A lysine in a strongly basic loop lies at the centre of this site on a MoaD/ThiS family protein from Methanomicrobiaceae. The binder is an antibody Fv.

Target sequence: MVSIEITVFARFKETFGGLRKLEISEDKCRDFSVKDALLKLCSETEGGYEVLFDSDEEILDSVLLMHNKKRISAGDADDIIIQDGDGIVLYPPVSGG

Starting Fv: VH: EVQLLQSGAELVRPGALVKLSCKASGFDITDLDHHWVKQRPEQGLEWFGWIINDIGIAIYDPKFQGKASITADTSSNTAYLQLSSLTSEDTAVYYCAGDEQDDSEIEYWGQGTSVTVSS VL: DVLMTQTPLSLPVSLGDQASISCRSSQSLLQYDGNNYLEWYLQKPGQSPKLLIYKASNRDSGVPDRFSGSGSGTDFTLKISRVEAEDLGVYYCFQNRSVYLTFGGGTKLEIK

All structures and changes in binding described here are computed from modelled interfaces, not measured. Numbering is sequential along each chain rather than by an antibody scheme. Binder residues are marked VH or VL, and unmarked residues, such as that lysine, Lys69, are the target's. Each candidate derives from the parent sequence, the best design so far, and its substitutions are kept only where stated.

## Candidate 1: VH 33 and 57

VH Asp33→Tyr with VH Ile57→Leu outperforms the starting design in silico, and both are kept. The aspartate only grazed Arg71, whereas the tyrosine lies against Lys69 and hydrogen-bonds to its backbone. VL Asn96 also gains a bond to Lys69. The leucine retains Phe9 but loses Tyr91. Better enclosure of the lysine may explain the gain, though neither substitution is tested alone.

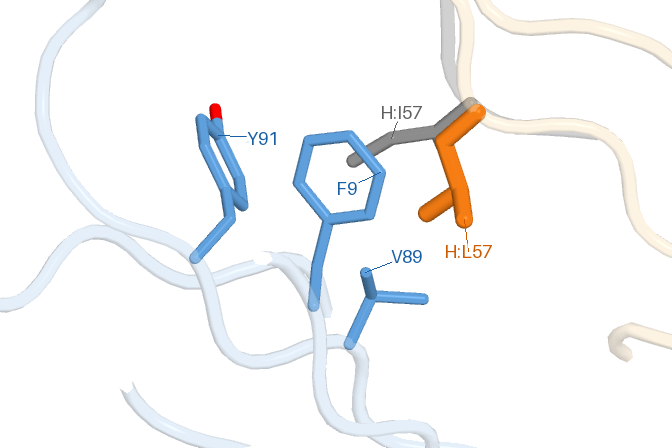
VH Ile57→Leu near Phe9, Val89 and Tyr91, with the old side chain gray, the new one orange and target residues blue. In every panel, a dashed line is a polar contact in that particular model; only those that persist from model to model count as bonds in the text.

## Candidate 2: VH 33 and VL 100

VH Tyr33→Trp with VL Tyr100→Leu leaves predicted affinity about the same. Tryptophan covers Met66 and Lys69 without the backbone hydrogen bond, and leucine gives up the bond to Glu5. New contacts elsewhere, including with Phe9 and Tyr91, may compensate.

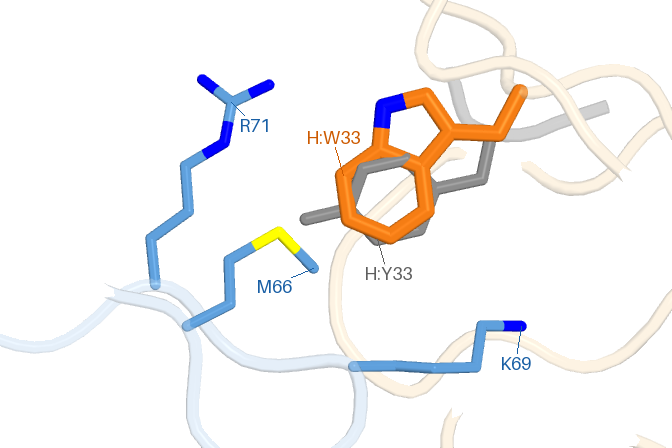
VH Tyr33→Trp beside Met66, Lys69 and Arg71.

## Candidate 3: VH 54

VH Asp54→Lys is predicted to bind worse. The salt bridge to Arg71 disappears and the lysine finds no lasting partner, probably because a positive charge is poorly suited to this basic neighbourhood.

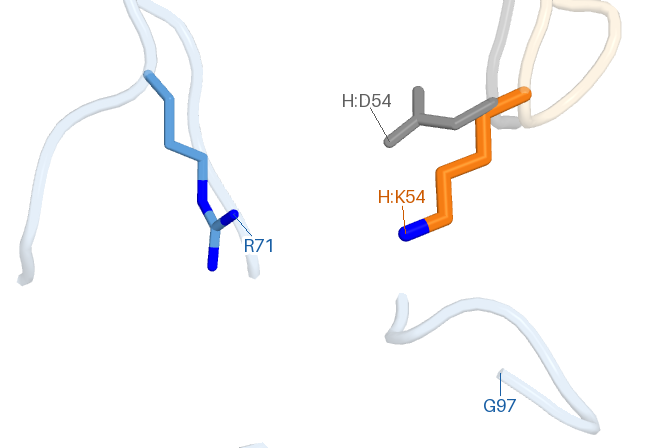
VH Asp54→Lys near Arg71 and Gly97.

## Candidate 4: VH 55 and VL 100

VH Ile55→Asn with VL Tyr100→Gln comes out about level in the prediction. Asparagine keeps Val94 but leaves Tyr91, which VH Leu57 picks up. Glutamine loses contact with Glu5, again suggesting that this hydrogen bond is dispensable.

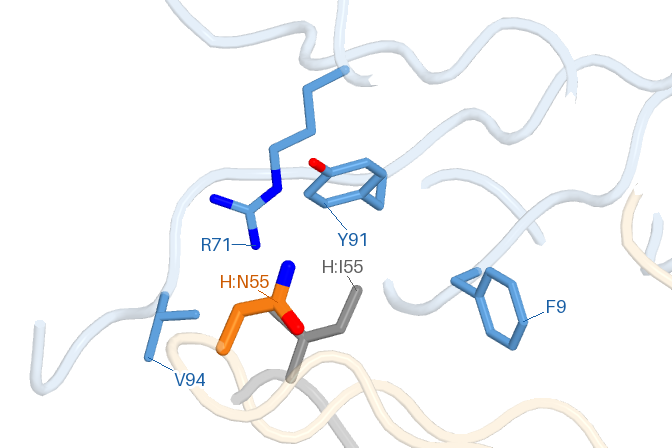
VH Ile55→Asn among Phe9, Arg71, Tyr91 and Val94.

## Candidate 5: VH 33 and VL 99

With VH Tyr33→Ala and VL Val99→Thr, predicted affinity is lower. Alanine lacks the ring's reach to Lys69, and threonine only brushes Asn68 and Gly87, where valine sat closely. Either loss could be responsible.

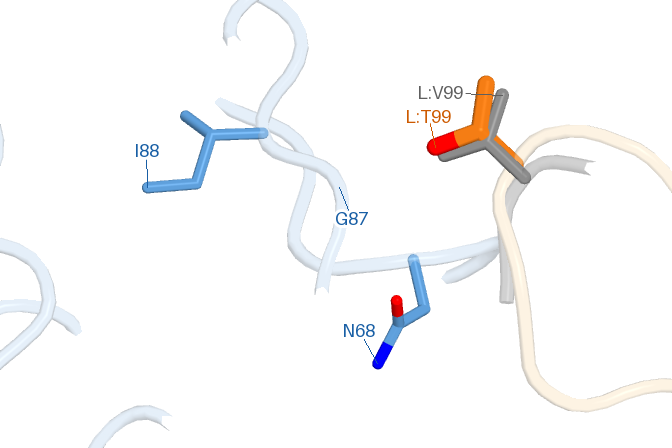
VL Val99→Thr beside Asn68, Gly87 and Ile88.

## Candidate 6: VH 101 and VL 96

VH Gln101→Asn with VL Asn96→Pro underperforms in silico. The first removes only a marginal contact with Arg71. The second removes a hydrogen bond to Lys69 and may constrain the binder's loop, making it a plausible but unproven cause.

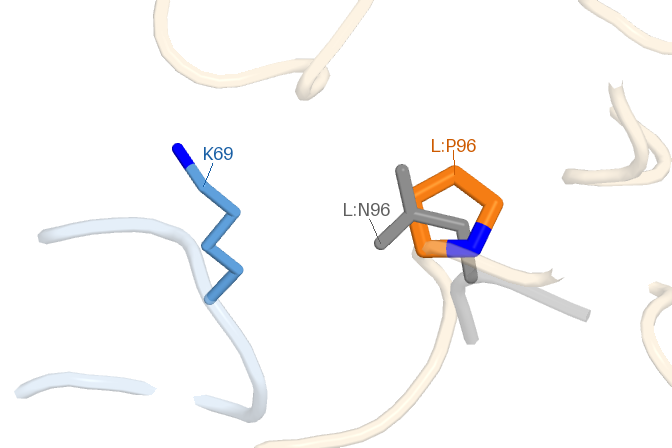
VL Asn96→Pro next to Lys69.

## Candidate 7: VL 30 and 97

VL Leu30→Gln with VL Arg97→Lys is predicted to bind about as well as the parent sequence. VL 30 bonds to Gln83 through backbone, and that bond survives. Lysine gives up arginine's links to Asp84 and Asp86, but stays positive, rests on Asn68 and forms a main-chain bond with Lys69.

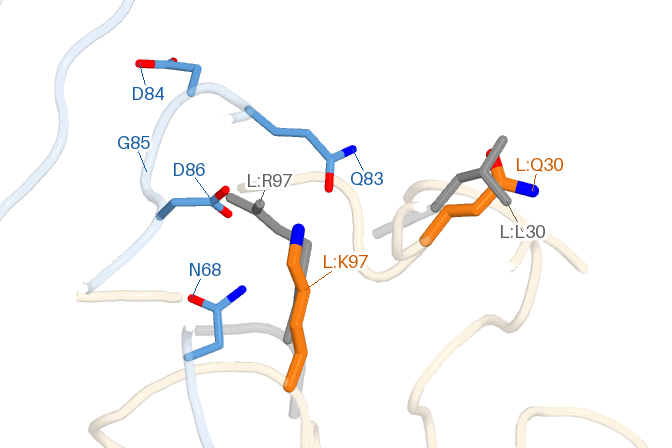
VL Arg97→Lys and VL Leu30→Gln near Asn68, Gln83, Asp84 and Asp86.

## Candidate 8: VL 99

VL Val99→Asn comes out ahead in the prediction and joins the parent sequence. Asparagine stays against Gly87 while releasing Asn68. Elsewhere, VL Arg97 loses its bond to Asn68, VL Gln31 settles against that residue, and VL Tyr37 gains a hydrogen bond to Lys70. The benefit may therefore be indirect, arising from how VL sits on the loop.

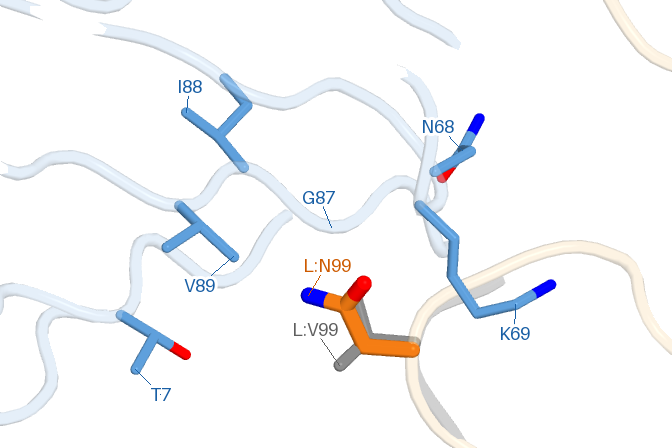
VL Val99→Asn among Thr7, Asn68, Gly87 and Val89.

## Candidate 9: VL 32 and 33

VL Tyr32→Phe with VL Asp33→Glu makes little difference in silico. Phenylalanine preserves the backbone bond to Gln83 but not the contact with Ile80, and glutamate loses the salt bridge to Lys70. Added VH packing on Phe9 and Tyr91 may offset this.

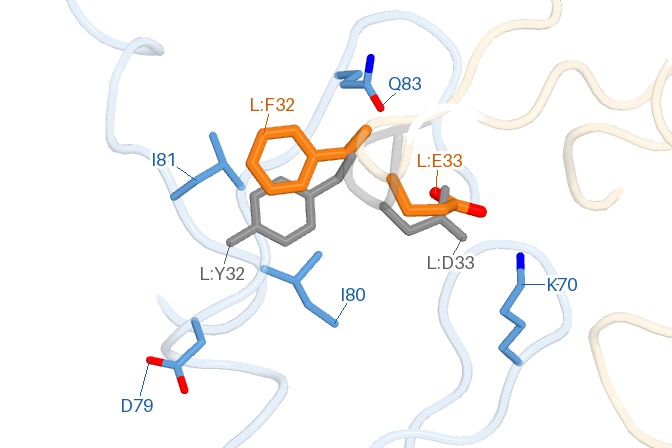
VL Tyr32→Phe and VL Asp33→Glu near Lys70, Ile80 and Gln83.

## Candidate 10: VH 50 and 102

After VH Trp50→Tyr and VH Asp102→Gln, predicted affinity is much lower. The contacts do not readily explain this: tyrosine still meets Lys69, and glutamine engages Lys70 and Arg71 more fully than aspartate did. Losing the broad indole, or a negative charge beside the basic loop, could be costly.

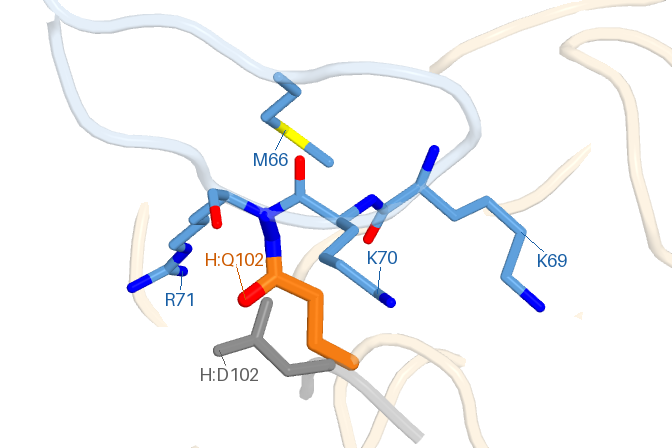
VH Asp102→Gln beside Lys69, Lys70 and Arg71.

## Candidate 11: VL 98

VL Ser98→Gly roughly ties with the parent sequence in the prediction. Both residues merely skim Asn68, Lys69, Gly85 and Gly87, so the hydroxyl appears to contribute little here.

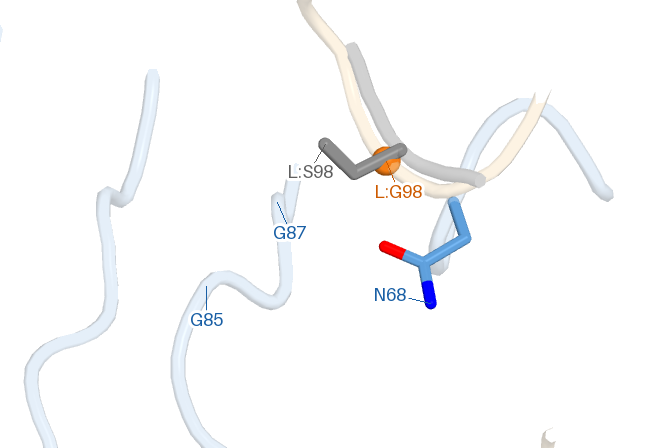
VL Ser98→Gly near Asn68, Gly85 and Gly87.

## Candidate 12: VH 59 and VL 97

VH Ile59→Leu with VL Arg97→Gln comes out far behind in the prediction. In the parent sequence, the isoleucine touches Thr7 and the arginine pairs with Asp86. The candidate cannot be placed reliably on the target, so its contacts offer no explanation.

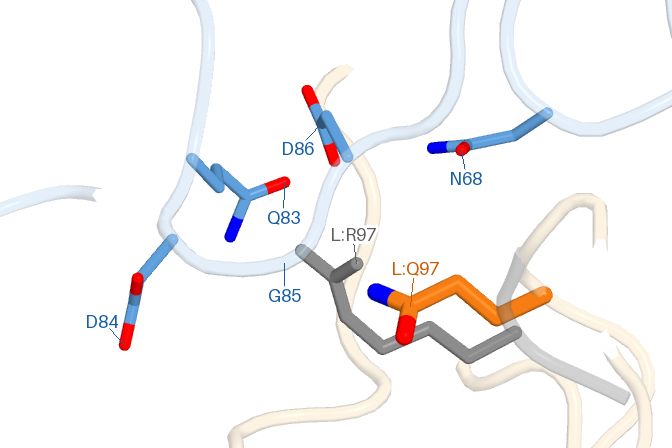
VL Arg97→Gln with Gln83, Asp84 and Asp86.

## Candidate 13: VH 104

VH Ser104→Gly underperforms in silico. Both residues have only glancing contact with Lys69, which leaves the drop unexplained. Glycine may make the binder's loop too flexible.

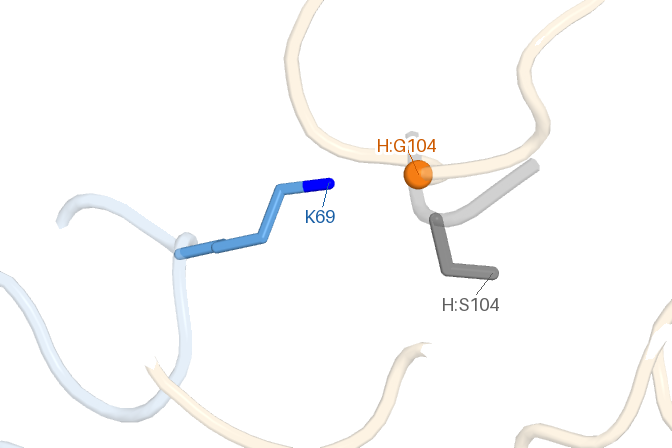
VH Ser104→Gly next to Lys69.

## Candidate 14: VH 102

With VH Asp102→Glu, predicted affinity is essentially unchanged. A faint contact with Lys70 disappears, while the negative charge remains. Side-chain length seems to matter little here.

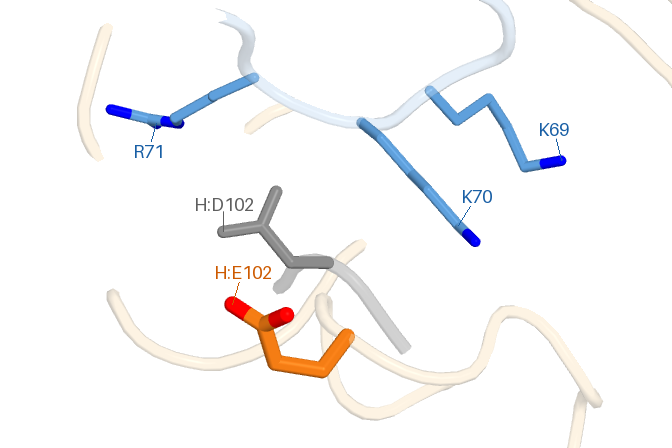
VH Asp102→Glu near Lys69, Lys70 and Arg71.

## Candidate 15: VL 99

VL Asn99→Gly is predicted to bind far worse. Contact with Gly87 vanishes, and VH Tyr33 loses hold of Met66 and Lys69. This suggests that the asparagine helps position the whole Fv.

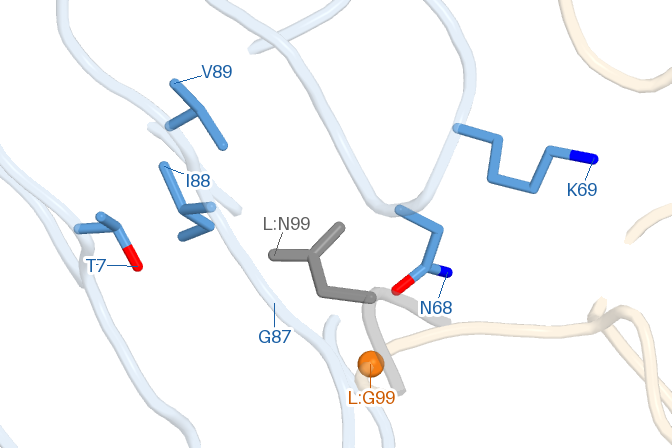
VL Asn99→Gly among Asn68, Lys69, Gly87 and Val89.

## Candidate 16: VL 37 and 97

VL Tyr37→Gln with VL Arg97→Gln underperforms by a wide margin in silico. Lys70 loses its hydrogen bond to the tyrosine and its salt bridge to VL Asp33, while Asp86 loses the arginine. Since lysine was tolerated at VL 97, positive charge may matter there, although glutamine is never tested alone.

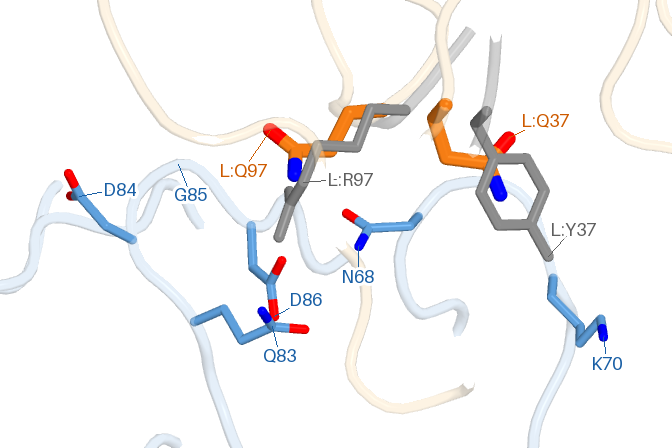
VL Arg97→Gln and VL Tyr37→Gln near Asn68, Lys70 and Asp86.

## Candidate 17: VH 54 and 57

With VH Asp54→Glu and VH Leu57→Gly, predicted affinity is higher, and both are kept. The longer acid rests on Val94, which aspartate scarcely reached. Glycine largely withdraws from Phe9, perhaps making room for VH Ile52, which now meets that ring. VH Tyr33 loses its Lys69 contacts, so these seem inessential. The gain cannot be assigned to either substitution alone.

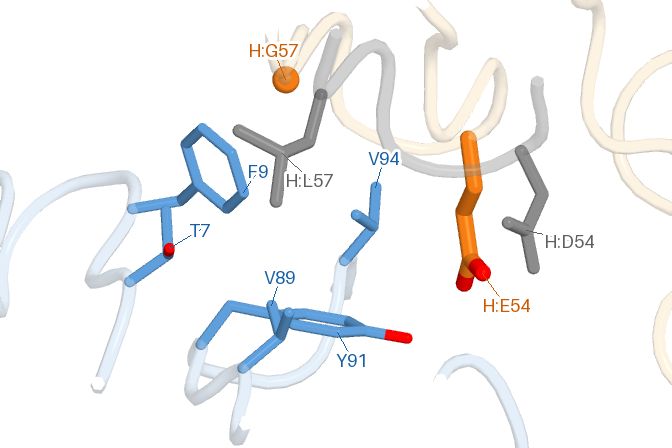
VH Asp54→Glu and VH Leu57→Gly near Phe9, Tyr91 and Val94.

## Candidate 18: VL 31 and 98

VL Gln31→Asp with VL Ser98→Gly about matches the parent sequence in silico. Aspartate turns a hydrogen bond with Lys70 into a salt bridge and bonds to Asn68, but sits near the like charge of Asp86. Glycine loses the bonds that serine makes in this parent sequence to Asn68, Lys69, Gly85 and Gly87. Gains and losses may cancel.

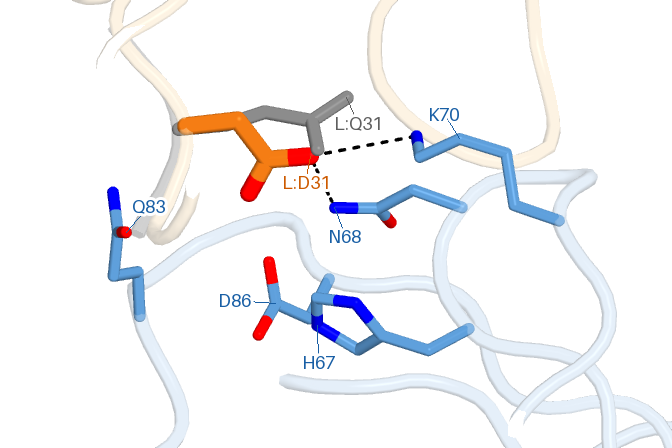
VL Gln31→Asp beside Asn68, Lys70 and Asp86.

## The resulting design

Candidate 17 is the best overall and is predicted to bind far better than the start. It carries VH Asp33→Tyr, VH Asp54→Glu, VH Ile57→Gly and VL Val99→Asn.

Final Fv: VH: EVQLLQSGAELVRPGALVKLSCKASGFDITDLYHHWVKQRPEQGLEWFGWIINEIGGAIYDPKFQGKASITADTSSNTAYLQLSSLTSEDTAVYYCAGDEQDDSEIEYWGQGTSVTVSS VL: DVLMTQTPLSLPVSLGDQASISCRSSQSLLQYDGNNYLEWYLQKPGQSPKLLIYKASNRDSGVPDRFSGSGSGTDFTLKISRVEAEDLGVYYCFQNRSNYLTFGGGTKLEIK

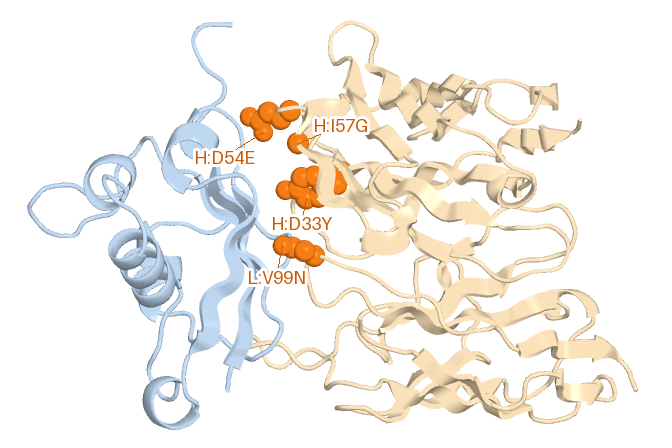
The final complex, with the target pale blue, the binder pale orange and side chains that differ from the start as orange spheres.

The predictions favor a binder that surrounds Lys69, with VH Trp50 and VL Leu101 for packing and VL Asn96 for hydrogen bonding. They also favor an aromatic ring at VH 33 against Met66, and nonpolar cover for Phe9 and Tyr91, here supplied by VH Ile52 and VH Ile55 while VH 57 stays small. Asparagine at VL 99, against Gly87, has the clearest individual support. Charge appears best kept negative at VH 54 and VH 102 and positive at VL 97 near Asp86. VL 98 and VL 100 seem tolerant despite their hydrogen bonds.

The predictions argue against lysine at VH 54 and glycine at VL 99 or VH 104. Paired substitutions also cast doubt on alanine at VH 33, tyrosine at VH 50, proline at VL 96 and glutamine at VL 37 or VL 97.